The target is glycine cleavage system H protein from Chloroflexota, a small carrier protein in glycine breakdown. The site is an acidic patch of strands and loops beside a short helical stretch, and the binder is a nanobody. All structures and binding outcomes here came from computer prediction, not from experiments.

Target sequence: MSQNEIRYSKEHEWVKSTEEGLVLIGVTKFAQEQMGDVVYVEIDDVGTSCDQFAKVGEIESVKAVSDLYTPIGGEIVEINQELINNPELVNNDPLNEGWMLKIKVLDIQEINNLMTEEEYNKYIQQL

Starting nanobody: QVQLQESGGGLVQPGGSLRLSCAASGTISTIESAGWYRQAPGKERELVASILSNGRRAYAESVEGRFTISRDNVKNTLYLQMNSLKPEDTAMYYCRDRKSKSWGQGTQVTVSS

This is the structural model for those sequences.
Amino acid sequence: MSQNEIRYSKEHEWVKSTEEGLVLIGVTKFAQEQMGDVVYVEIDDVGTSCDQFAKVGEIESVKAVSDLYTPIGGEIVEINQELINNPELVNNDPLNEGWMLKIKVLDIQEINNLMTEEEYNKYIQQL
Amino acid sequence: QVQLQESGGGLVQPGGSLRLSCAASGTISTIESAGWYRQAPGKERELVASILSNGRRAYAESVEGRFTISRDNVKNTLYLQMNSLKPEDTAMYYCRDRKSKSWGQGTQVTVSS
């Protein structure tokens, strides 16, 4: 899976393809650095339908409780069960083991509303 | 469903101690993953202490070393031992059971000379 398949939202979530029609979602390295140590992750139930940019969960850290927004719409089909007992994976490996939910995509064209890695890196440098 | 009742708050001088309790009742559900949170006037609710189902605990930096979260699964009660209290700890304190997503109604802690 190439790096150019990863897309980013302004709310600092990433999305990448795993299989046809399925994507993984998590938060960026920038986001987890701002949050501090993550202590709990709460995601809406499997089977929930969500629109692009809708709230799908919350991330609790030693600094704050932050909302999690989905960068792409669809149905939640899986939640990363490793985060139940190992929420620090969000800090330590945000782009891989720290993935949060898997979505069955309804409209893949919504990716066109998201940033490439180059656009995202420029965006966070100007914050 | 699950009902949570905090108790143990009150007025205390700086350097003092309090022990907060959060008793769970209602639906048959043991407190597993839970937290203590606080909200001071004009501020957002913040995490104070967390305990996961496997017993791992975490604390906000501002309370690290002074507060201890624990639970008693027989009594179905969550505790927060608060030592070396400071005026900055003044807030309404809430417990949450994460499985049921239930909140308690809160207990006031006031630290003042």

Numbering runs sequentially along each chain, with no antibody scheme. Every mutation was in the nanobody, and the starting sequence was the first working design.

## Round 1

Modelling suggested that arginine 56 to serine with arginine 98 to tyrosine greatly hindered recognition of the target. The arginines had formed salt bridges with the target's Glu88 and Glu60, respectively. Neutral replacements cannot do that, and the variant found no reliable pose.

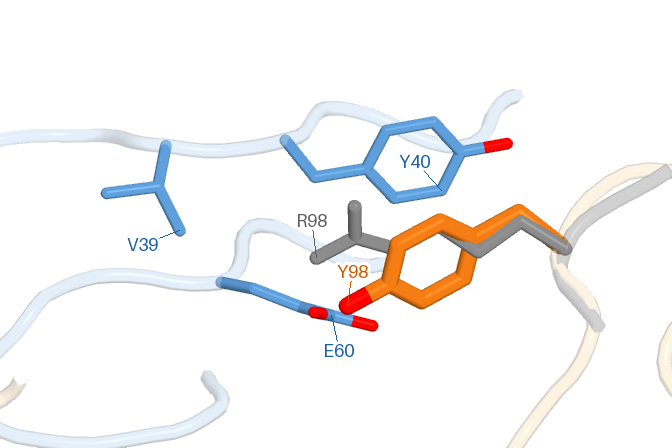
Arginine 98 to tyrosine, overlaid on the earlier pose, with the old side chain gray, the new one orange and target Val39, Tyr40 and Glu60 blue. Here and below, any dashes link polar atoms that lie close in one sampled model; a bond that most other predictions lack is treated as absent in the text.

## Round 2

With serine 50 to aspartate and asparagine 54 to tyrosine, the binder ended up far worse in predicted binding. The original residues had rested against the target's Val39 and Asn85. No convincing complex emerged, perhaps because a charge beside valine is unfavorable.

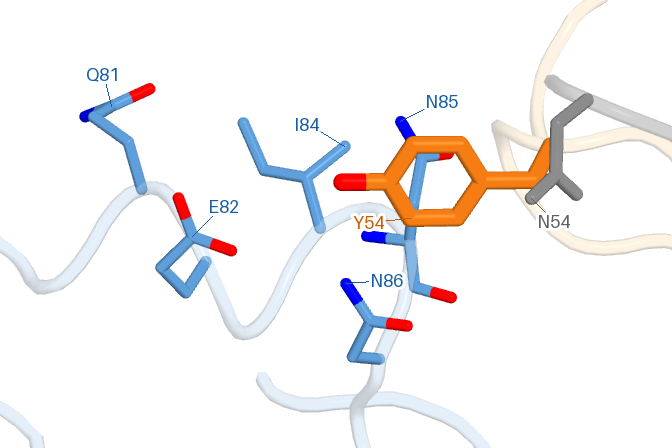
Asparagine 54 to tyrosine, overlaid on the earlier pose near target Ile84, Asn85 and Asn86.

## Round 3

Serine 33 to histidine plus arginine 98 to tryptophan sharply weakened predicted binding. Both original residues had bordered the target's Tyr40, Ser33 only just. Adding rings at both positions left the placement uncertain and the cause unclear.

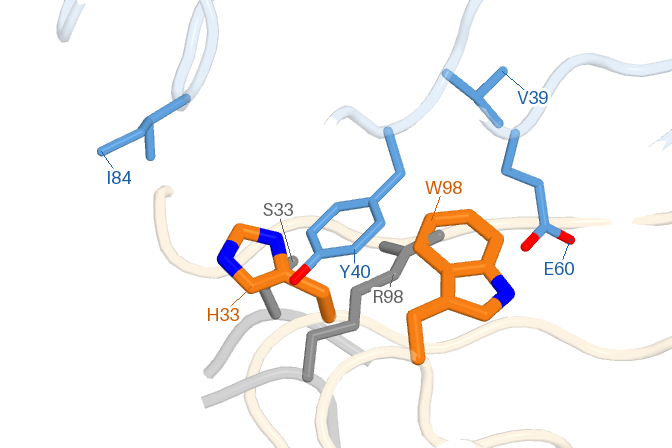
Serine 33 to histidine and arginine 98 to tryptophan, near target Val39, Tyr40, Glu60 and Ile84.

## Round 4

Next came serine 33 to valine, leucine 52 to isoleucine and lysine 101 to leucine: predicted binding deteriorated badly. The binder's Leu52 had leaned on target Pro87, and its Lys101 on target Glu42. The more hydrophobic variant did not dock convincingly.

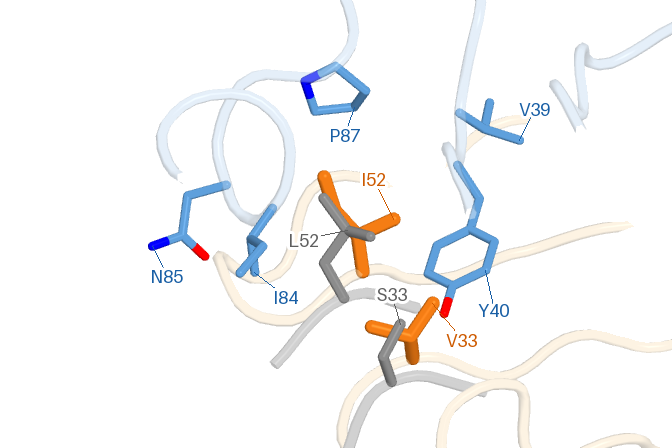
Serine 33 to valine and leucine 52 to isoleucine, near target Tyr40, Ile84 and Pro87.

## Round 5

Between the working design and a variant with arginine 56 to phenylalanine, tyrosine 59 to histidine and arginine 98 to serine, predictions strongly favored the working design. Tyr59 had only grazed the target's Val62, so losing both arginines near acidic residues may better explain the unsettled pose.

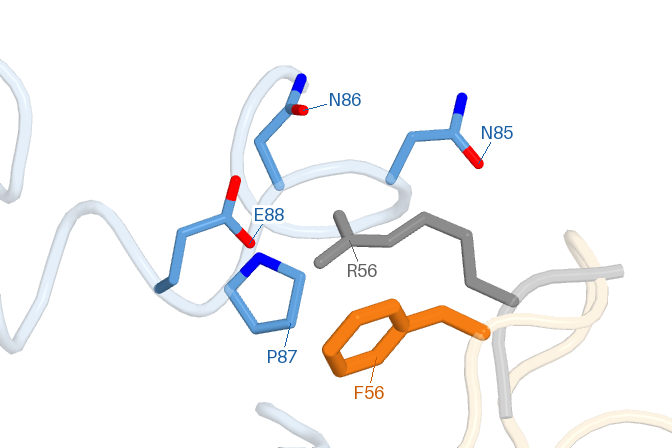
Arginine 56 to phenylalanine, near target Asn85, Pro87 and Glu88.

## Round 6

The model suggested that serine 50 to alanine with arginine 56 to lysine severely impaired recognition. No dependable pose remained. Lysine keeps the charge but may not reproduce arginine's hold on both Glu88 and the Asn85 backbone of the target. Losing the serine hydroxyl near target Val39 could also have mattered.

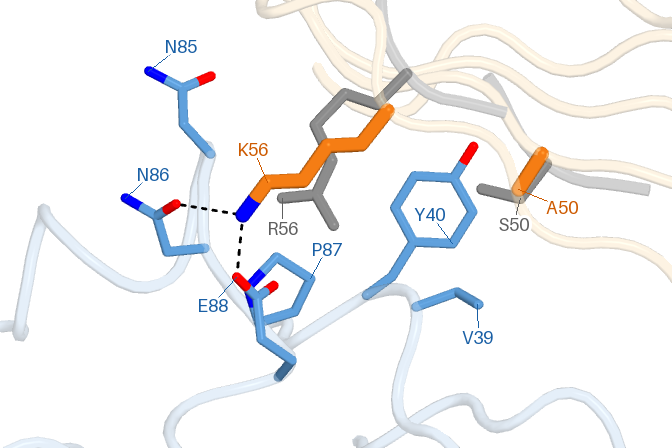
Serine 50 to alanine and arginine 56 to lysine, near target Val39, Asn85 and Glu88.

## Round 7

After leucine 52 to alanine and arginine 56 to serine, the binder was expected to bind much worse. Side chains that had reached the target's Pro87 and Glu88 were shortened together, and the model could not place the variant with confidence.

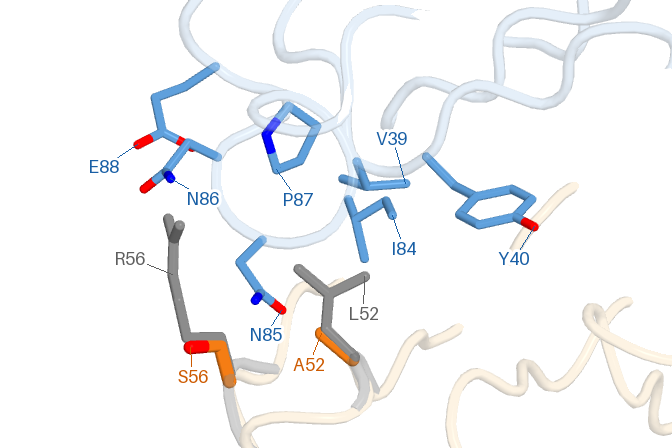
Leucine 52 to alanine and arginine 56 to serine, overlaid on the earlier pose near target Pro87 and Glu88.

## Round 8

Serine 53 to glycine with arginine 98 to tyrosine strengthened predicted binding, and this variant became the working design. Tyr98 kept the packing against target Tyr40 but gave up the salt bridge to Glu60. Gly53, like the serine, only brushed target Asn85.

Elsewhere, the binder's Glu32 and Ser33 gained hydrogen bonds to Asn85, and Ser33 another to the target's Ile84 backbone, while its Arg56 let go of the Asn85 backbone. Glycine's flexibility may have let the loops resettle. Tyr98 had also appeared in round 1, so its accompanying mutation evidently mattered.

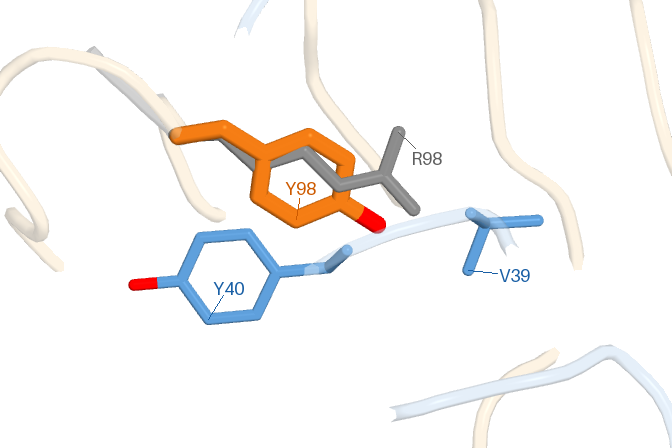
Arginine 98 to tyrosine beside target Val39 and Tyr40, with the earlier binder overlaid on the variant's pose.

## Round 9

This round combined isoleucine 28 to glycine, serine 33 to histidine and asparagine 54 to serine: predicted binding fell steeply, with no reliable pose. Ile28 had made no lasting contact, but Ser33 and Asn54 had both hydrogen bonded to the target's Ile84 to Glu88 stretch. Changing them together may have disrupted that network.

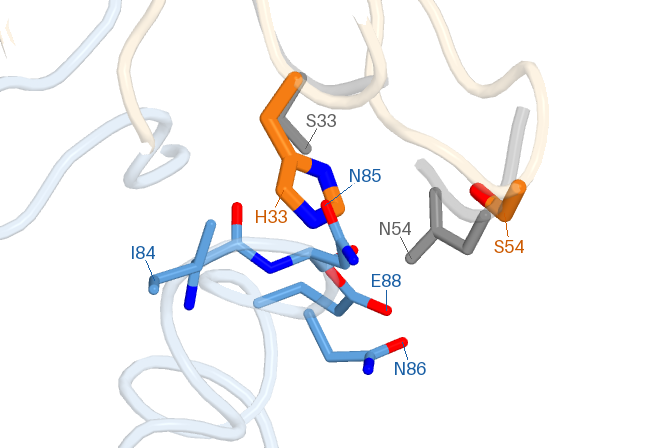
Serine 33 to histidine and asparagine 54 to serine, overlaid on the earlier pose near target Ile84, Asn85, Asn86 and Glu88.

## Round 10

Against a variant with leucine 52 to alanine, asparagine 54 to serine and tyrosine 98 to phenylalanine, the working design was the better predicted binder. Phe98 still packed against target Tyr40, but Ala52 only skimmed Pro87. Ser54 kept the hydrogen bond to target Glu88 and lost those to Asn85 and Asn86. New salt bridges elsewhere apparently did not compensate.

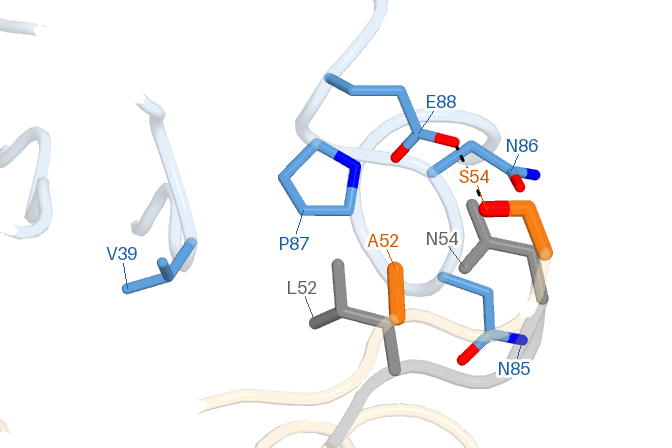
Leucine 52 to alanine and asparagine 54 to serine, near target Asn85, Asn86, Pro87 and Glu88.

## Round 11

Modelling suggested that serine 33 to histidine, leucine 52 to serine and lysine 99 to glycine greatly enhanced recognition, and all three were carried forward. His33 hydrogen bonded to the target's backbone at Val39 and Ile84 and packed against Asn85 and Pro87. Ser52 traded leucine's Pro87 contact for a hydrogen bond to Glu88, while Gly99 largely withdrew from Ile84. The binder's Gly53 also gained a backbone hydrogen bond with target Asn85, and its Arg56 a salt bridge with target Asp37.

Histidine had fared poorly in rounds 3 and 9, with Leu52 present. Shrinking that leucine may have made room for the ring, though no variant isolated this.

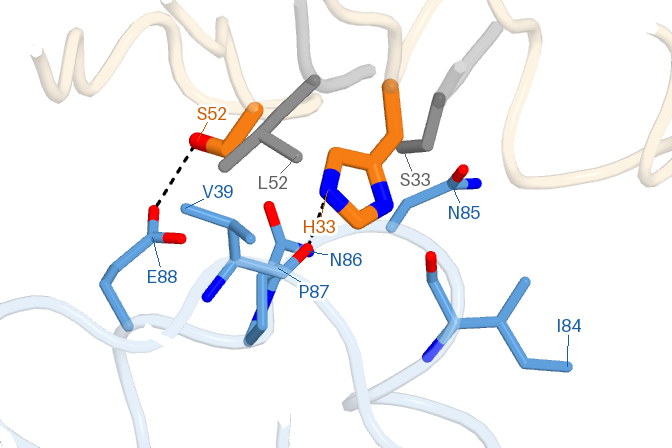
Serine 33 to histidine and leucine 52 to serine, near target Val39, Ile84, Asn85, Pro87 and Glu88.

## Round 12

With asparagine 54 to methionine, alanine 58 to glutamine and arginine 96 to serine, predicted binding ended up far worse and the pose uncertain. Methionine could not replace asparagine's side-chain hydrogen bond to target Asn86, nor serine the arginine's salt bridge to Glu60. Glutamine also added bulk beside target Asp37.

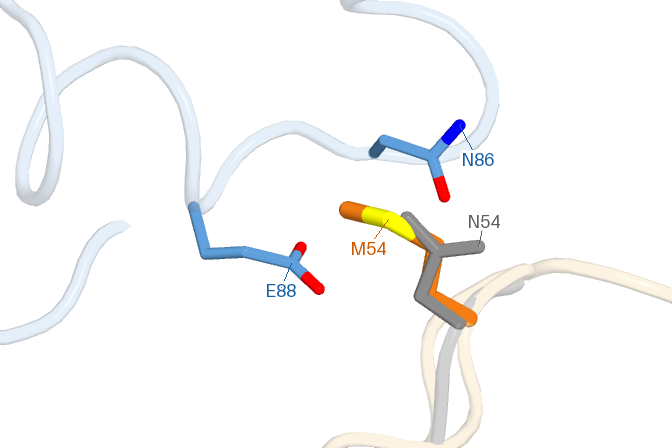
Asparagine 54 to methionine, near target Asn86 and Glu88.

## Round 13

Serine 52 to aspartate, glycine 53 to leucine and tyrosine 98 to alanine greatly weakened predicted binding, leaving no convincing complex. Aspartate might repel the target's Glu88, leucine might disturb the backbone pairing with Asn85, and alanine offers Tyr40 little surface.

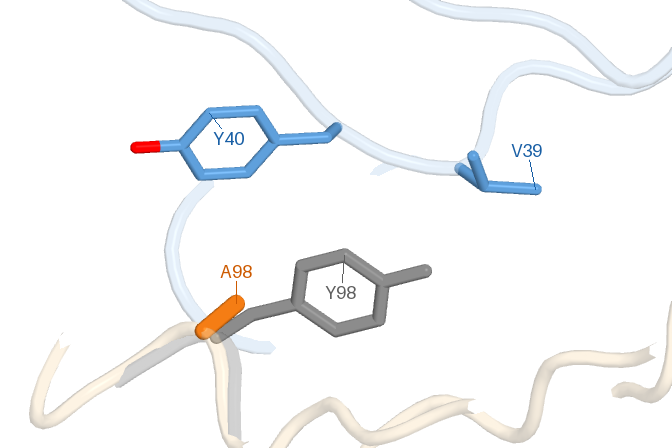
Tyrosine 98 to alanine, overlaid on the earlier pose near target Val39 and Tyr40.

## Round 14

Then came serine 52 to isoleucine, tyrosine 59 to tryptophan and tyrosine 98 to phenylalanine: predicted binding dropped sharply, and docking was unresolved. Phenylalanine had preserved the contact with target Tyr40 in round 10, so suspicion fell more on isoleucine, which cannot hydrogen bond to Glu88 as serine did, or on the bulky tryptophan.

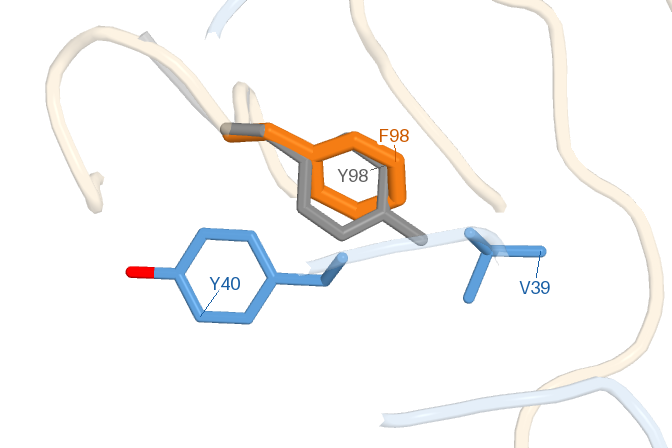
Tyrosine 98 to phenylalanine, overlaid on the earlier pose near target Val39 and Tyr40.

## Round 15

Compared with a variant carrying arginine 56 to serine and tyrosine 98 to arginine, the working design was predicted to bind far better. Arg98 regained its salt bridge to target Glu60. Ser56, however, lost the links to target Asp37 and the Val38 backbone and hardly reached Glu88. The binder's Glu32 and Ser52 lost hydrogen bonds too, suggesting that Arg56 had steadied this side of the interface.

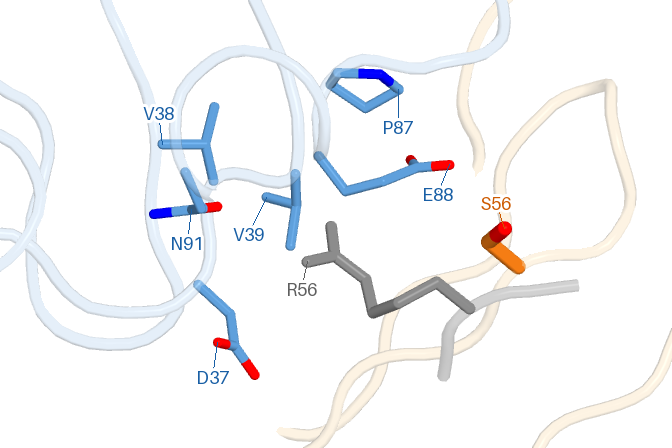
Arginine 56 to serine, near target Asp37, Val38 and Glu88.

## Round 16

The model suggested that glycine 53 to serine, tyrosine 98 to isoleucine and lysine 101 to leucine badly hindered recognition. The variant, which had no reliable pose, gave up a flexible residue near target Asn85, the ring against Tyr40 and the charge paired with Glu42. Any of these could have contributed.

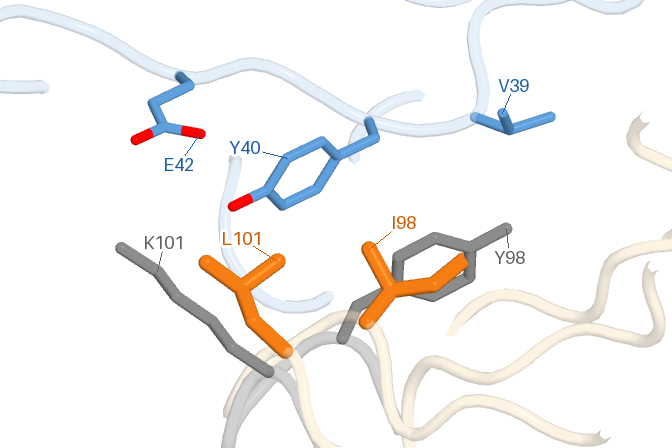
Tyrosine 98 to isoleucine and lysine 101 to leucine, overlaid on the earlier pose near target Tyr40 and Glu42.

## Round 17

After alanine 58 to leucine and arginine 96 to lysine, the binder was expected to bind less well. Leu58 extended alanine's contact with target Asp37 to Val39 and Val62. Lys96 stayed against target Tyr40 but lost the Glu60 salt bridge, which may have outweighed the extra packing.

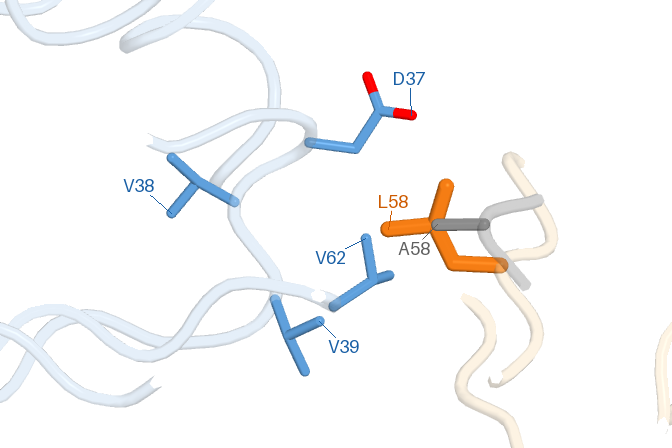
Alanine 58 to leucine, near target Asp37, Val39 and Val62.

## Round 18

Histidine 33 to tyrosine with lysine 101 to phenylalanine weakened predicted binding substantially. Tyr33 touched more of the target but lost the hydrogen bond to its Ile84 backbone. Phe101 packed against target Tyr40 instead of pairing with Glu42, and the binder's Glu32 lost its hydrogen bond to target Asn85. Extra aromatic contact seemed a poor exchange for these polar interactions.

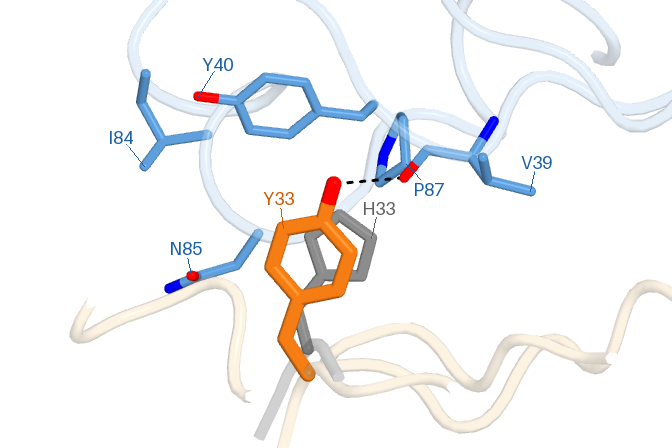
Histidine 33 to tyrosine, near target Val39, Tyr40, Ile84, Asn85 and Pro87.

## What the target wants

The best design came from round 11. It carried His33, Ser52, Gly53, Tyr98 and Gly99, and was predicted to bind far better than the starting nanobody, with a confidently modelled interface.

Final nanobody: QVQLQESGGGLVQPGGSLRLSCAASGTISTIEHAGWYRQAPGKERELVASISGNGRRAYAESVEGRFTISRDNVKNTLYLQMNSLKPEDTAMYYCRDYGSKSWGQGTQVTVSS

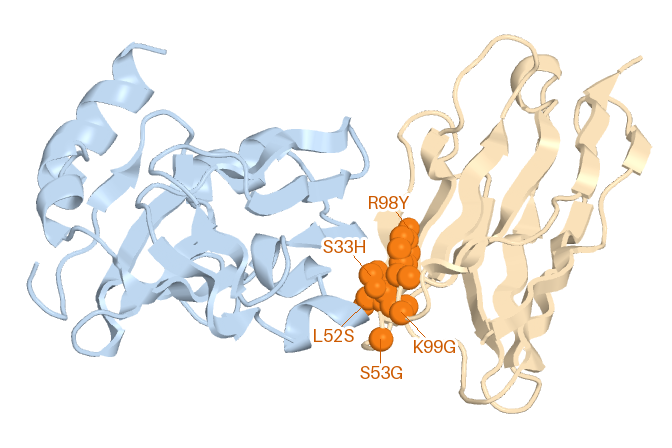
The final complex, with the target pale blue, the binder pale orange and side chains that differ from the start as orange spheres.

Mutations always came in groups, so individual preferences remain inferences. Along the target's Ile84 to Glu88 stretch, the predictions favored precise hydrogen bonding from the binder's Glu32, His33, Ser52, Gly53 and Asn54, with small residues at 52 and 53. Around the target's acidic residues, they favored positive partners: Arg56 for Asp37, Arg96 for Glu60 and Lys101 for Glu42. The binder's Tyr98 covered target Tyr40, its Tyr37 hydrogen bonded to Glu60, and its Leu47 and Ser50 rested on Val39.

The predictions disfavored variants that replaced the binder's Arg56 or Arg96, even with lysine, added aspartate at 50 or 52, or traded polar contacts for hydrophobic bulk.